# Design review: a minibinder against a DUF2170 family protein

The target is a DUF2170 family protein, possibly a single domain of it.

Target sequence: MPSPNWTPSTLYDALASGVSVSSFAFDVTLLDQQDAIRVVLPAMGDLKIYIAVVNDVVVVDSALVPAEAVSDAQAFNAAVLSSRSLFPLSAIGLETDADGTGHYVMYGSLHAGSDLATVLTEIFTLATNVQTAAATFQSFFKQQDSL

Starting minibinder: MTLEEGQINFLREIEGEEKVDKAYEKAKKLVEEDNIPDIYFMPIVMHFLLNGNDLSEKQKEEIKKTVKKFQ

Co-folded model of the target and the binder:
Amino acid sequence: MPSPNWTPSTLYDALASGVSVSSFAFDVTLLDQQDAIRVVLPAMGDLKIYIAVVNDVVVVDSALVPAEAVSDAQAFNAAVLSSRSLFPLSAIGLETDADGTGHYVMYGSLHAGSDLATVLTEIFTLATNVQTAAATFQSFFKQQDSL
Amino acid sequence: MTLEEGQINFLREIEGEEKVDKAYEKAKKLVEEDNIPDIYFMPIVMHFLLNGNDLSEKQKEEIKKTVKKFQ
Repeated sequence: MPSPNWTPSTLYDALASGVSVSSFAFDVTLLDQQDAIRVVLPAMGDLKIYIAVVNDVVVVDSALVPAEAVSDAQAFNAAVLSSRSLFPLSAIGLETDADGTGHYVMYGSLHAGSDLATVLTEIFTLATNVQTAAATFQSFFKQQDSL
Repeated sequence: MTLEEGQINFLREIEGEEKVDKAYEKAKKLVEEDNIPDIYFMPIVMHFLLNGNDLSEKQKEEIKKTVKKFQ
């Protein structure tokens, strides 16, 4: 019999139990009002990864850069589209919040029937890809005031 | 323990030591031989790990070509 699909609470319980025995620390929190899981990676500059279980999909998501911080969106979008081979298991997307503000995210999606090891690999891979992407595309980001 | 060592140990726990150690050694060889920047090391480990610890020459060339594009 296949395993039941994850819910937010069952996935949280598994991740919280799994990270307590790991040699690489994750801080895992269940966000009650959003039915979302937040993973914080202290060793990676407190990188935050958000996990949602929507229908039969586990979505793993992390912020990359606000759209307003990109100096040439057309050039950046073209670069992102041609960079697929750099980021296994992850993609970069542009999301718009309720007030119309855009932000670039890195994300991956898994079937909710994926085993815990697969979910952990996805989280880990997204975390490393976010750091790699930030460094790779740094020249596309607006600089702080350089006066 | 370095961040890289911590990351590799975590992968060993979830994917298995033998599988991960092979991916690590192959990624290390590729990065060293082609002078690929260190920021790509872990993604390359994942490439090997996800592809049965082997990458075709075409896959390796695509990775290298794309890395150089952003240097």

All structures and binding effects here are computed estimates that experiments have yet to confirm.

Trial 1. The binder with F10W is predicted to be weaker than the starting design. Phe10, in the binder's first helix, packs against target Phe24, Phe26, Leu120 and Phe124. Tryptophan keeps the three aromatic partners but loses Leu120, suggesting that its larger ring fits this hydrophobic pocket less well. Phe10 stays.

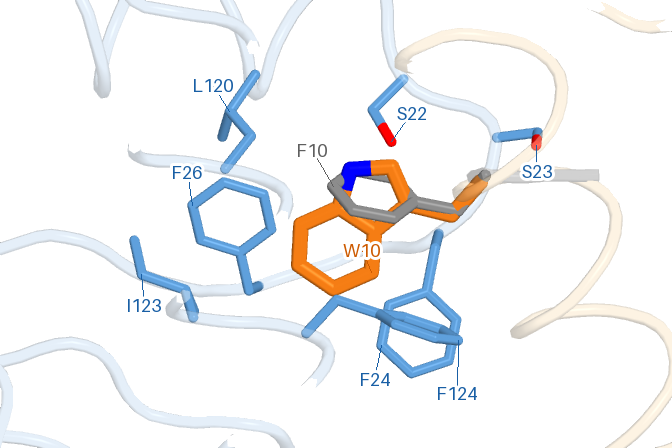
F10W near target Phe24, Phe26, Leu120 and Phe124, with the old side chain gray, the new one orange and target residues blue. Each close-up shows one of several predicted models, with close polar atoms joined by dashes; the text counts only contacts that most of the models share.

Trial 2. With F10V, I14V and V67L together, the interface is likely far worse, and the starting design stays. No reliable bound arrangement emerges, so the new contacts are unknown. Binder Phe10 and Ile14, which lies against target Leu120 and Thr121, both shrink, while Val67 in the fourth helix only grazes target Leu86. Lost hydrophobic bulk is a plausible cause, but the three effects cannot be separated.

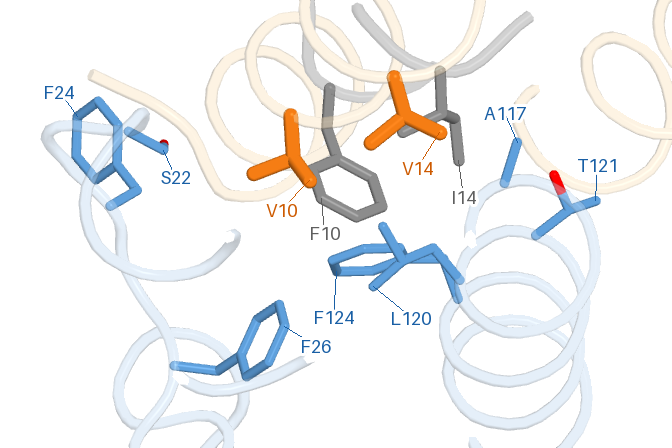
F10V and I14V near target Phe24, Phe26, Leu120, Thr121 and Phe124.

Trial 3. With K60L, predicted binding improves, and this variant becomes the working design. Neither lysine nor leucine at this fourth-helix position makes lasting contact with the target, so the contacts do not explain the gain. An effect on the binder's own fold is possible.

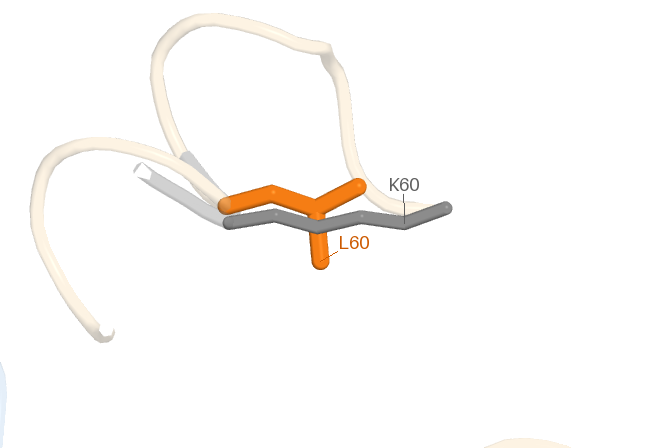
K60L, with no target residue near enough to show.

Trial 4. F70L is predicted to be unfavorable for binding and is dropped. Near the binder's C-terminus, Phe70 spans target Ala79, Ser83, Leu86, Thr136 and Phe137. Leucine reaches only Thr136 and Phe137. Although binder Tyr40 gains packing against target Thr136, the broad ring seems better able to bridge these two target helices.

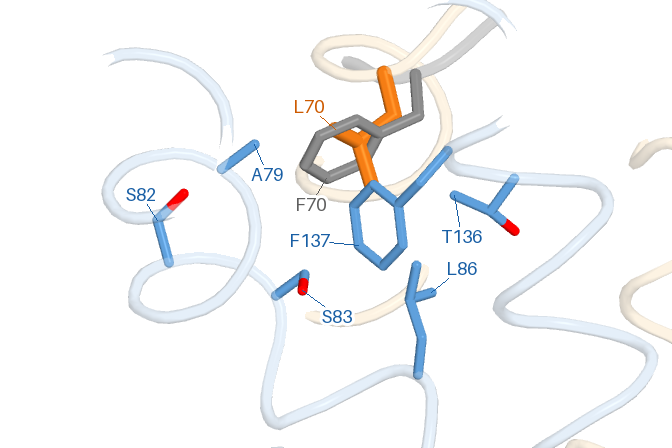
F70L near target Ala79, Ser83, Leu86, Thr136 and Phe137.

Trial 5. Binding with V67I is expected to hold at about the same level. Both side chains only brush target Leu86, so the extra carbon appears to add no useful packing. The working design keeps Val67.

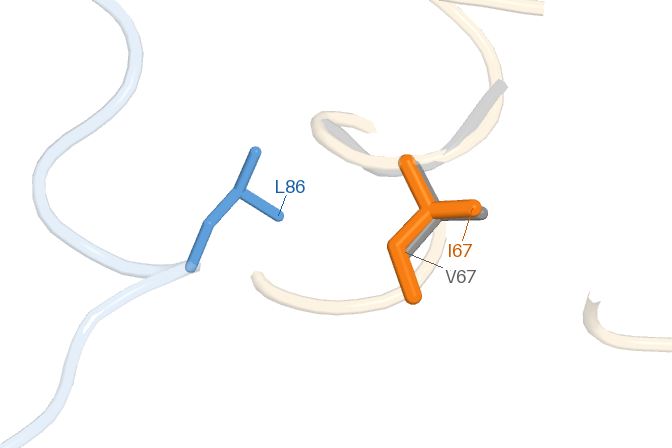
V67I beside target Leu86.

Trial 6. If we introduce E62K, the prediction is looser binding. Glu62, in the binder's fourth helix, hardly meets target Ser85, whereas lysine packs against it. That closer contact does not account for the decline, which may instead come from reversing the charge. Glu62 stays.

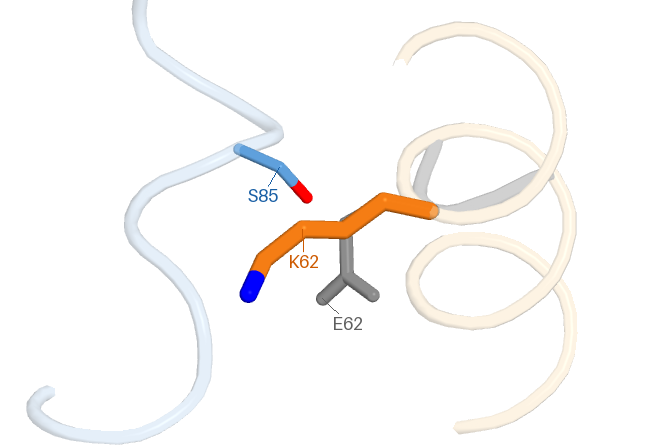
E62K beside target Ser85.

Trial 7. The binder with Y40V, L50F and K69H is predicted to be far weaker than the working design, and all three changes are dropped. In the binder's third helix, Tyr40 packs against target Leu86 and Thr132 and hydrogen-bonds to Thr136, while Leu50 rests on target Leu89. Binder Lys69 hydrogen-bonds to target Ser82. The variant yields no dependable complex to inspect. Valine has neither the reach nor the hydroxyl of tyrosine, but any of the changes could contribute.

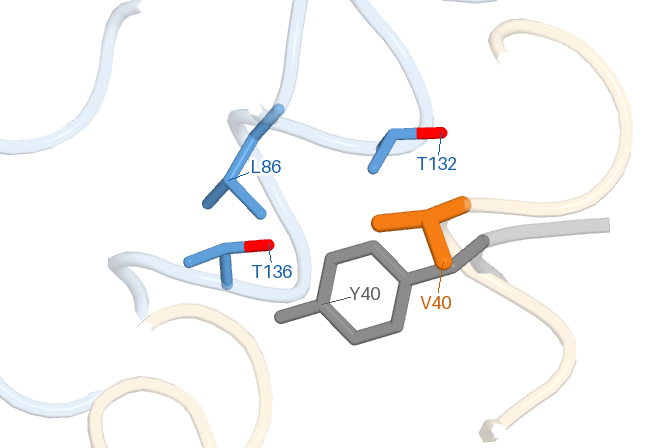
Y40V laid onto the earlier design's pose, near target Leu86, Thr132 and Thr136.

Trial 8. With G6Q, the interface is likely better than that of the working design, and the change is carried forward. Gly6, in the binder's first helix, makes only glancing contact with target Phe24. Glutamine packs against that ring, while binder Phe10 gives up a contact with target Ser22. The gain may reflect both the added packing and glutamine's greater preference for helices.

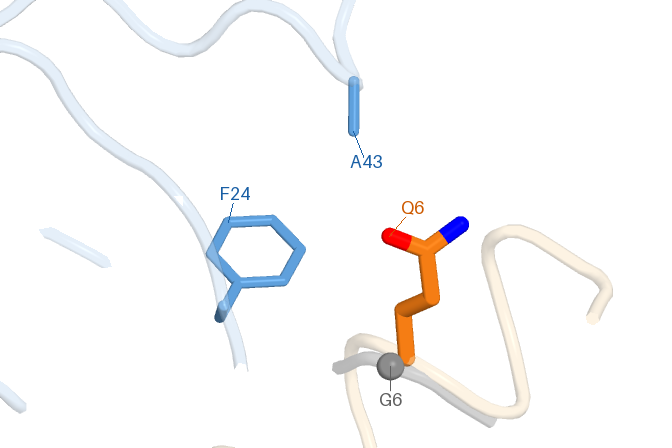
G6Q near target Phe24 and Ala43.

Trial 9. With D34S, predicted binding is essentially unchanged. This position in the binder's second helix has no persistent target contact with either residue, consistent with its charge mattering little to the interface. Asp34 stays.

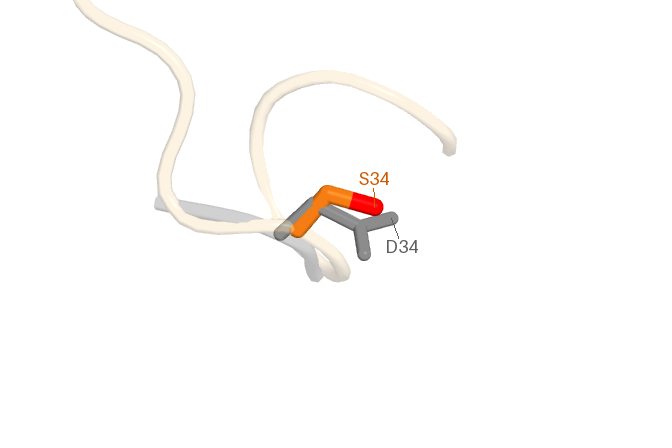
D34S, with no target residue within drawing range.

Trial 10. Q6Y is predicted to be strongly unfavorable for binding, so Gln6 stays. Tyrosine keeps the contact with target Phe24 and adds Ala43, but binder Leu3 loses its packing against target Phe24, Ala43 and Met44. The bulky ring appears to displace a neighbor that already serves this patch well.

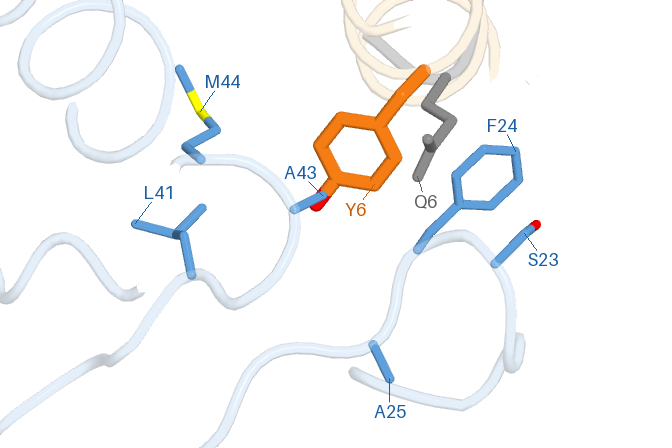
Q6Y near target Phe24, Ala43 and Met44.

Trial 11. Binding with F10N is expected to worsen greatly, and the change is dropped. Asparagine still meets target Phe24 and Phe124 but loses Phe26 and Leu120. Nearby, binder Gln6 leaves target Phe24, and binder Gln7 and Leu11 leave target Phe124. New contacts from binder Gln7 to target Thr128, and from binder Ile14 to target Ala117 and Phe124, evidently do not compensate. Together with F10W, this suggests that the pocket needs both hydrophobicity and a close match in size.

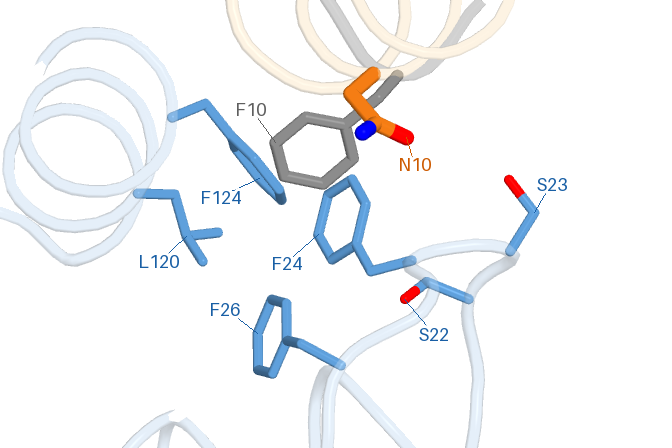
F10N near target Phe24, Phe26, Leu120 and Phe124.

Trial 12. If we introduce L50N, we can expect looser binding. Asparagine still packs against target Leu89, but a polar amide is probably a poorer partner for it than leucine. A distant hydrogen bond from binder Glu13 to target Ser22 also disappears. The working design keeps Leu50.

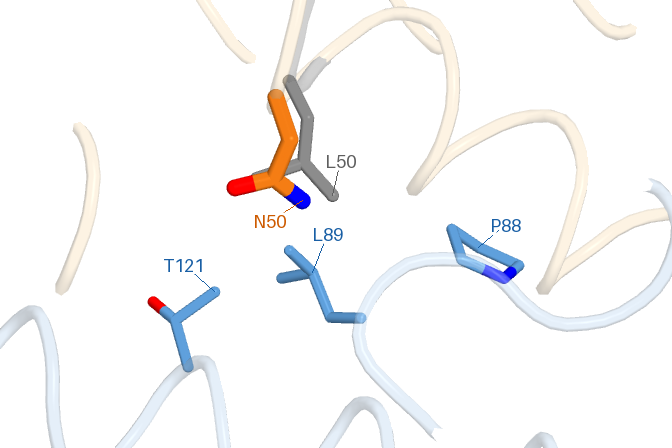
L50N near target Pro88, Leu89 and Thr121.

Trial 13. The binder with Q6R is predicted to be weaker than the working design. Arginine packs against target Phe24 as glutamine does, and binder Phe10 regains target Ser22, so the contacts offer no clear explanation. Glutamine, which stays, may suit this spot because it offers more surface than glycine without tyrosine's bulk or arginine's length and charge.

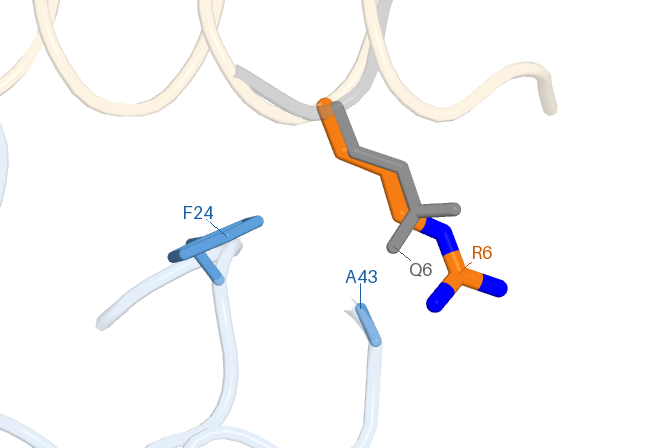
Q6R near target Phe24 and Ala43.

Trial 14. With I39V, Y40A and L50M, the interface is likely far worse, and none is kept. Binder Ile39 makes a backbone hydrogen bond to target Thr132 and packs against Ala135, whereas valine only packs against Thr132. Ala40 loses tyrosine's contacts with target Thr132 and Thr136 and scarcely reaches Leu86. Met50 still meets target Leu89. Contacts also shift elsewhere, with binder Met42 leaving target Thr128 and binder Pro43 gaining target Leu86. The losses at binder positions 39 and 40 are a likely cause, though neither change is tested alone.

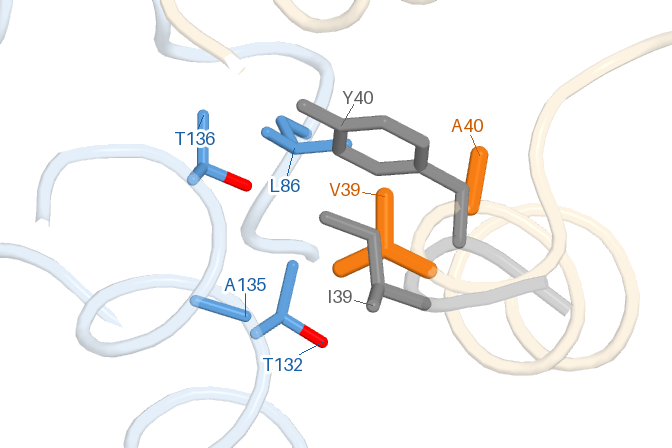
I39V and Y40A near target Leu86, Thr132, Ala135 and Thr136.

Trial 15. With E13S, predicted binding stays about level. Glu13, in the binder's first helix, hydrogen-bonds to target Ser22 and Ser23, including the Ser23 backbone, while serine makes no sustained contact. These loop bonds seem to add little, perhaps because water can replace them. The working design keeps Glu13.

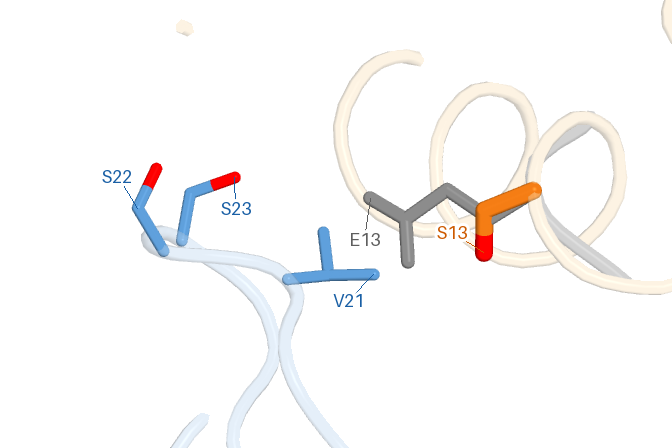
E13S near target Val21, Ser22 and Ser23.

Trial 16. The combination of E15H, V20A and L30F is predicted to be favorable for binding, and all three are carried forward. Binder His15 preserves glutamate's hydrogen bond to target Thr121 and adds packing against it. Positions 20 and 30, in the binder's second helix, stay clear of the target before and after. Binder Ile14 gains target Ala117, while binder Gln7 leaves target Phe24 and binder Glu13 loses its bonds to target Ser22 and the Ser23 backbone. Histidine offers the most direct explanation, but the other changes could act through the binder's fold, so credit belongs to the set.

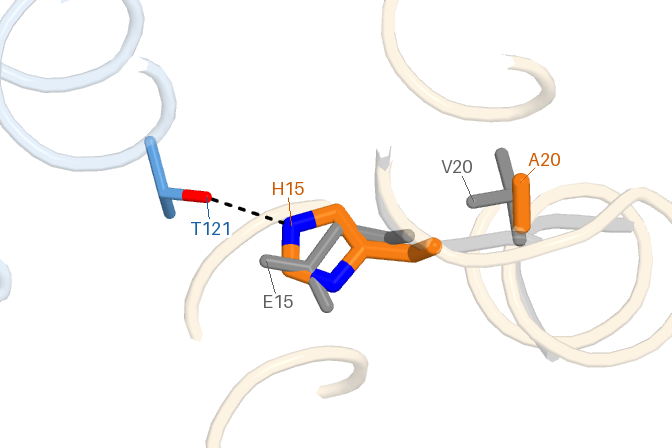
E15H and V20A, with target Thr121.

The best design overall comes from trial 16 and carries G6Q, E15H, V20A, L30F and K60L. It is predicted to bind far better than the starting design, and its interface is modelled with confidence.

Final minibinder: MTLEEQQINFLREIHGEEKADKAYEKAKKFVEEDNIPDIYFMPIVMHFLLNGNDLSEKQLEEIKKTVKKFQ

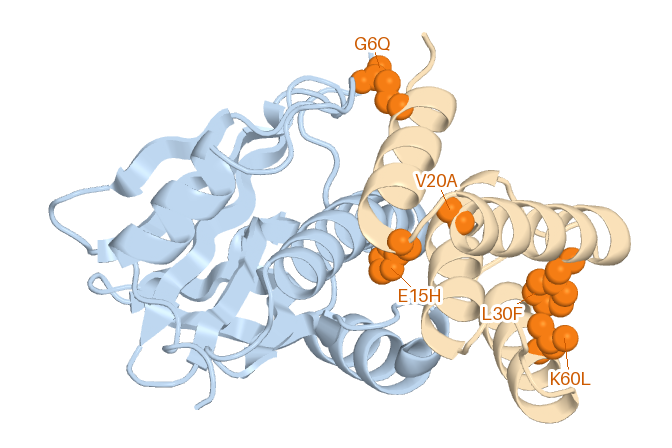
The whole final complex, with the target pale blue, the binder pale orange and side chains that differ from the start as orange spheres.

For this target, the predictions favor well-fitted hydrophobic packing from the binder's first, third and fourth helices. They prefer phenylalanine at binder position 10, in the pocket of target Phe24, Phe26, Leu120 and Phe124, and at position 70, reaching from target Ala79 to Phe137. Binder Leu50 suits target Leu89, and binder Gln6 covers target Phe24 while leaving room for Leu3. Binder Ile39 and Tyr40, which combine packing with hydrogen bonds around target Thr132 and Thr136, look worth preserving, though the evidence comes from combined changes. The same caveat applies to binder Ile14 and His15 along the target helix bearing Leu120 and Thr121. Binder Leu60 is also favored despite lying outside the interface.

The predictions argue against asparagine at binder positions 10 and 50, tryptophan at 10, leucine at 70, tyrosine or arginine at 6, and lysine at 62. Binder positions 13, 34 and 67 tolerate the substitutions tried. A new contact is no assurance of better predicted binding, particularly when it costs a neighbor its packing.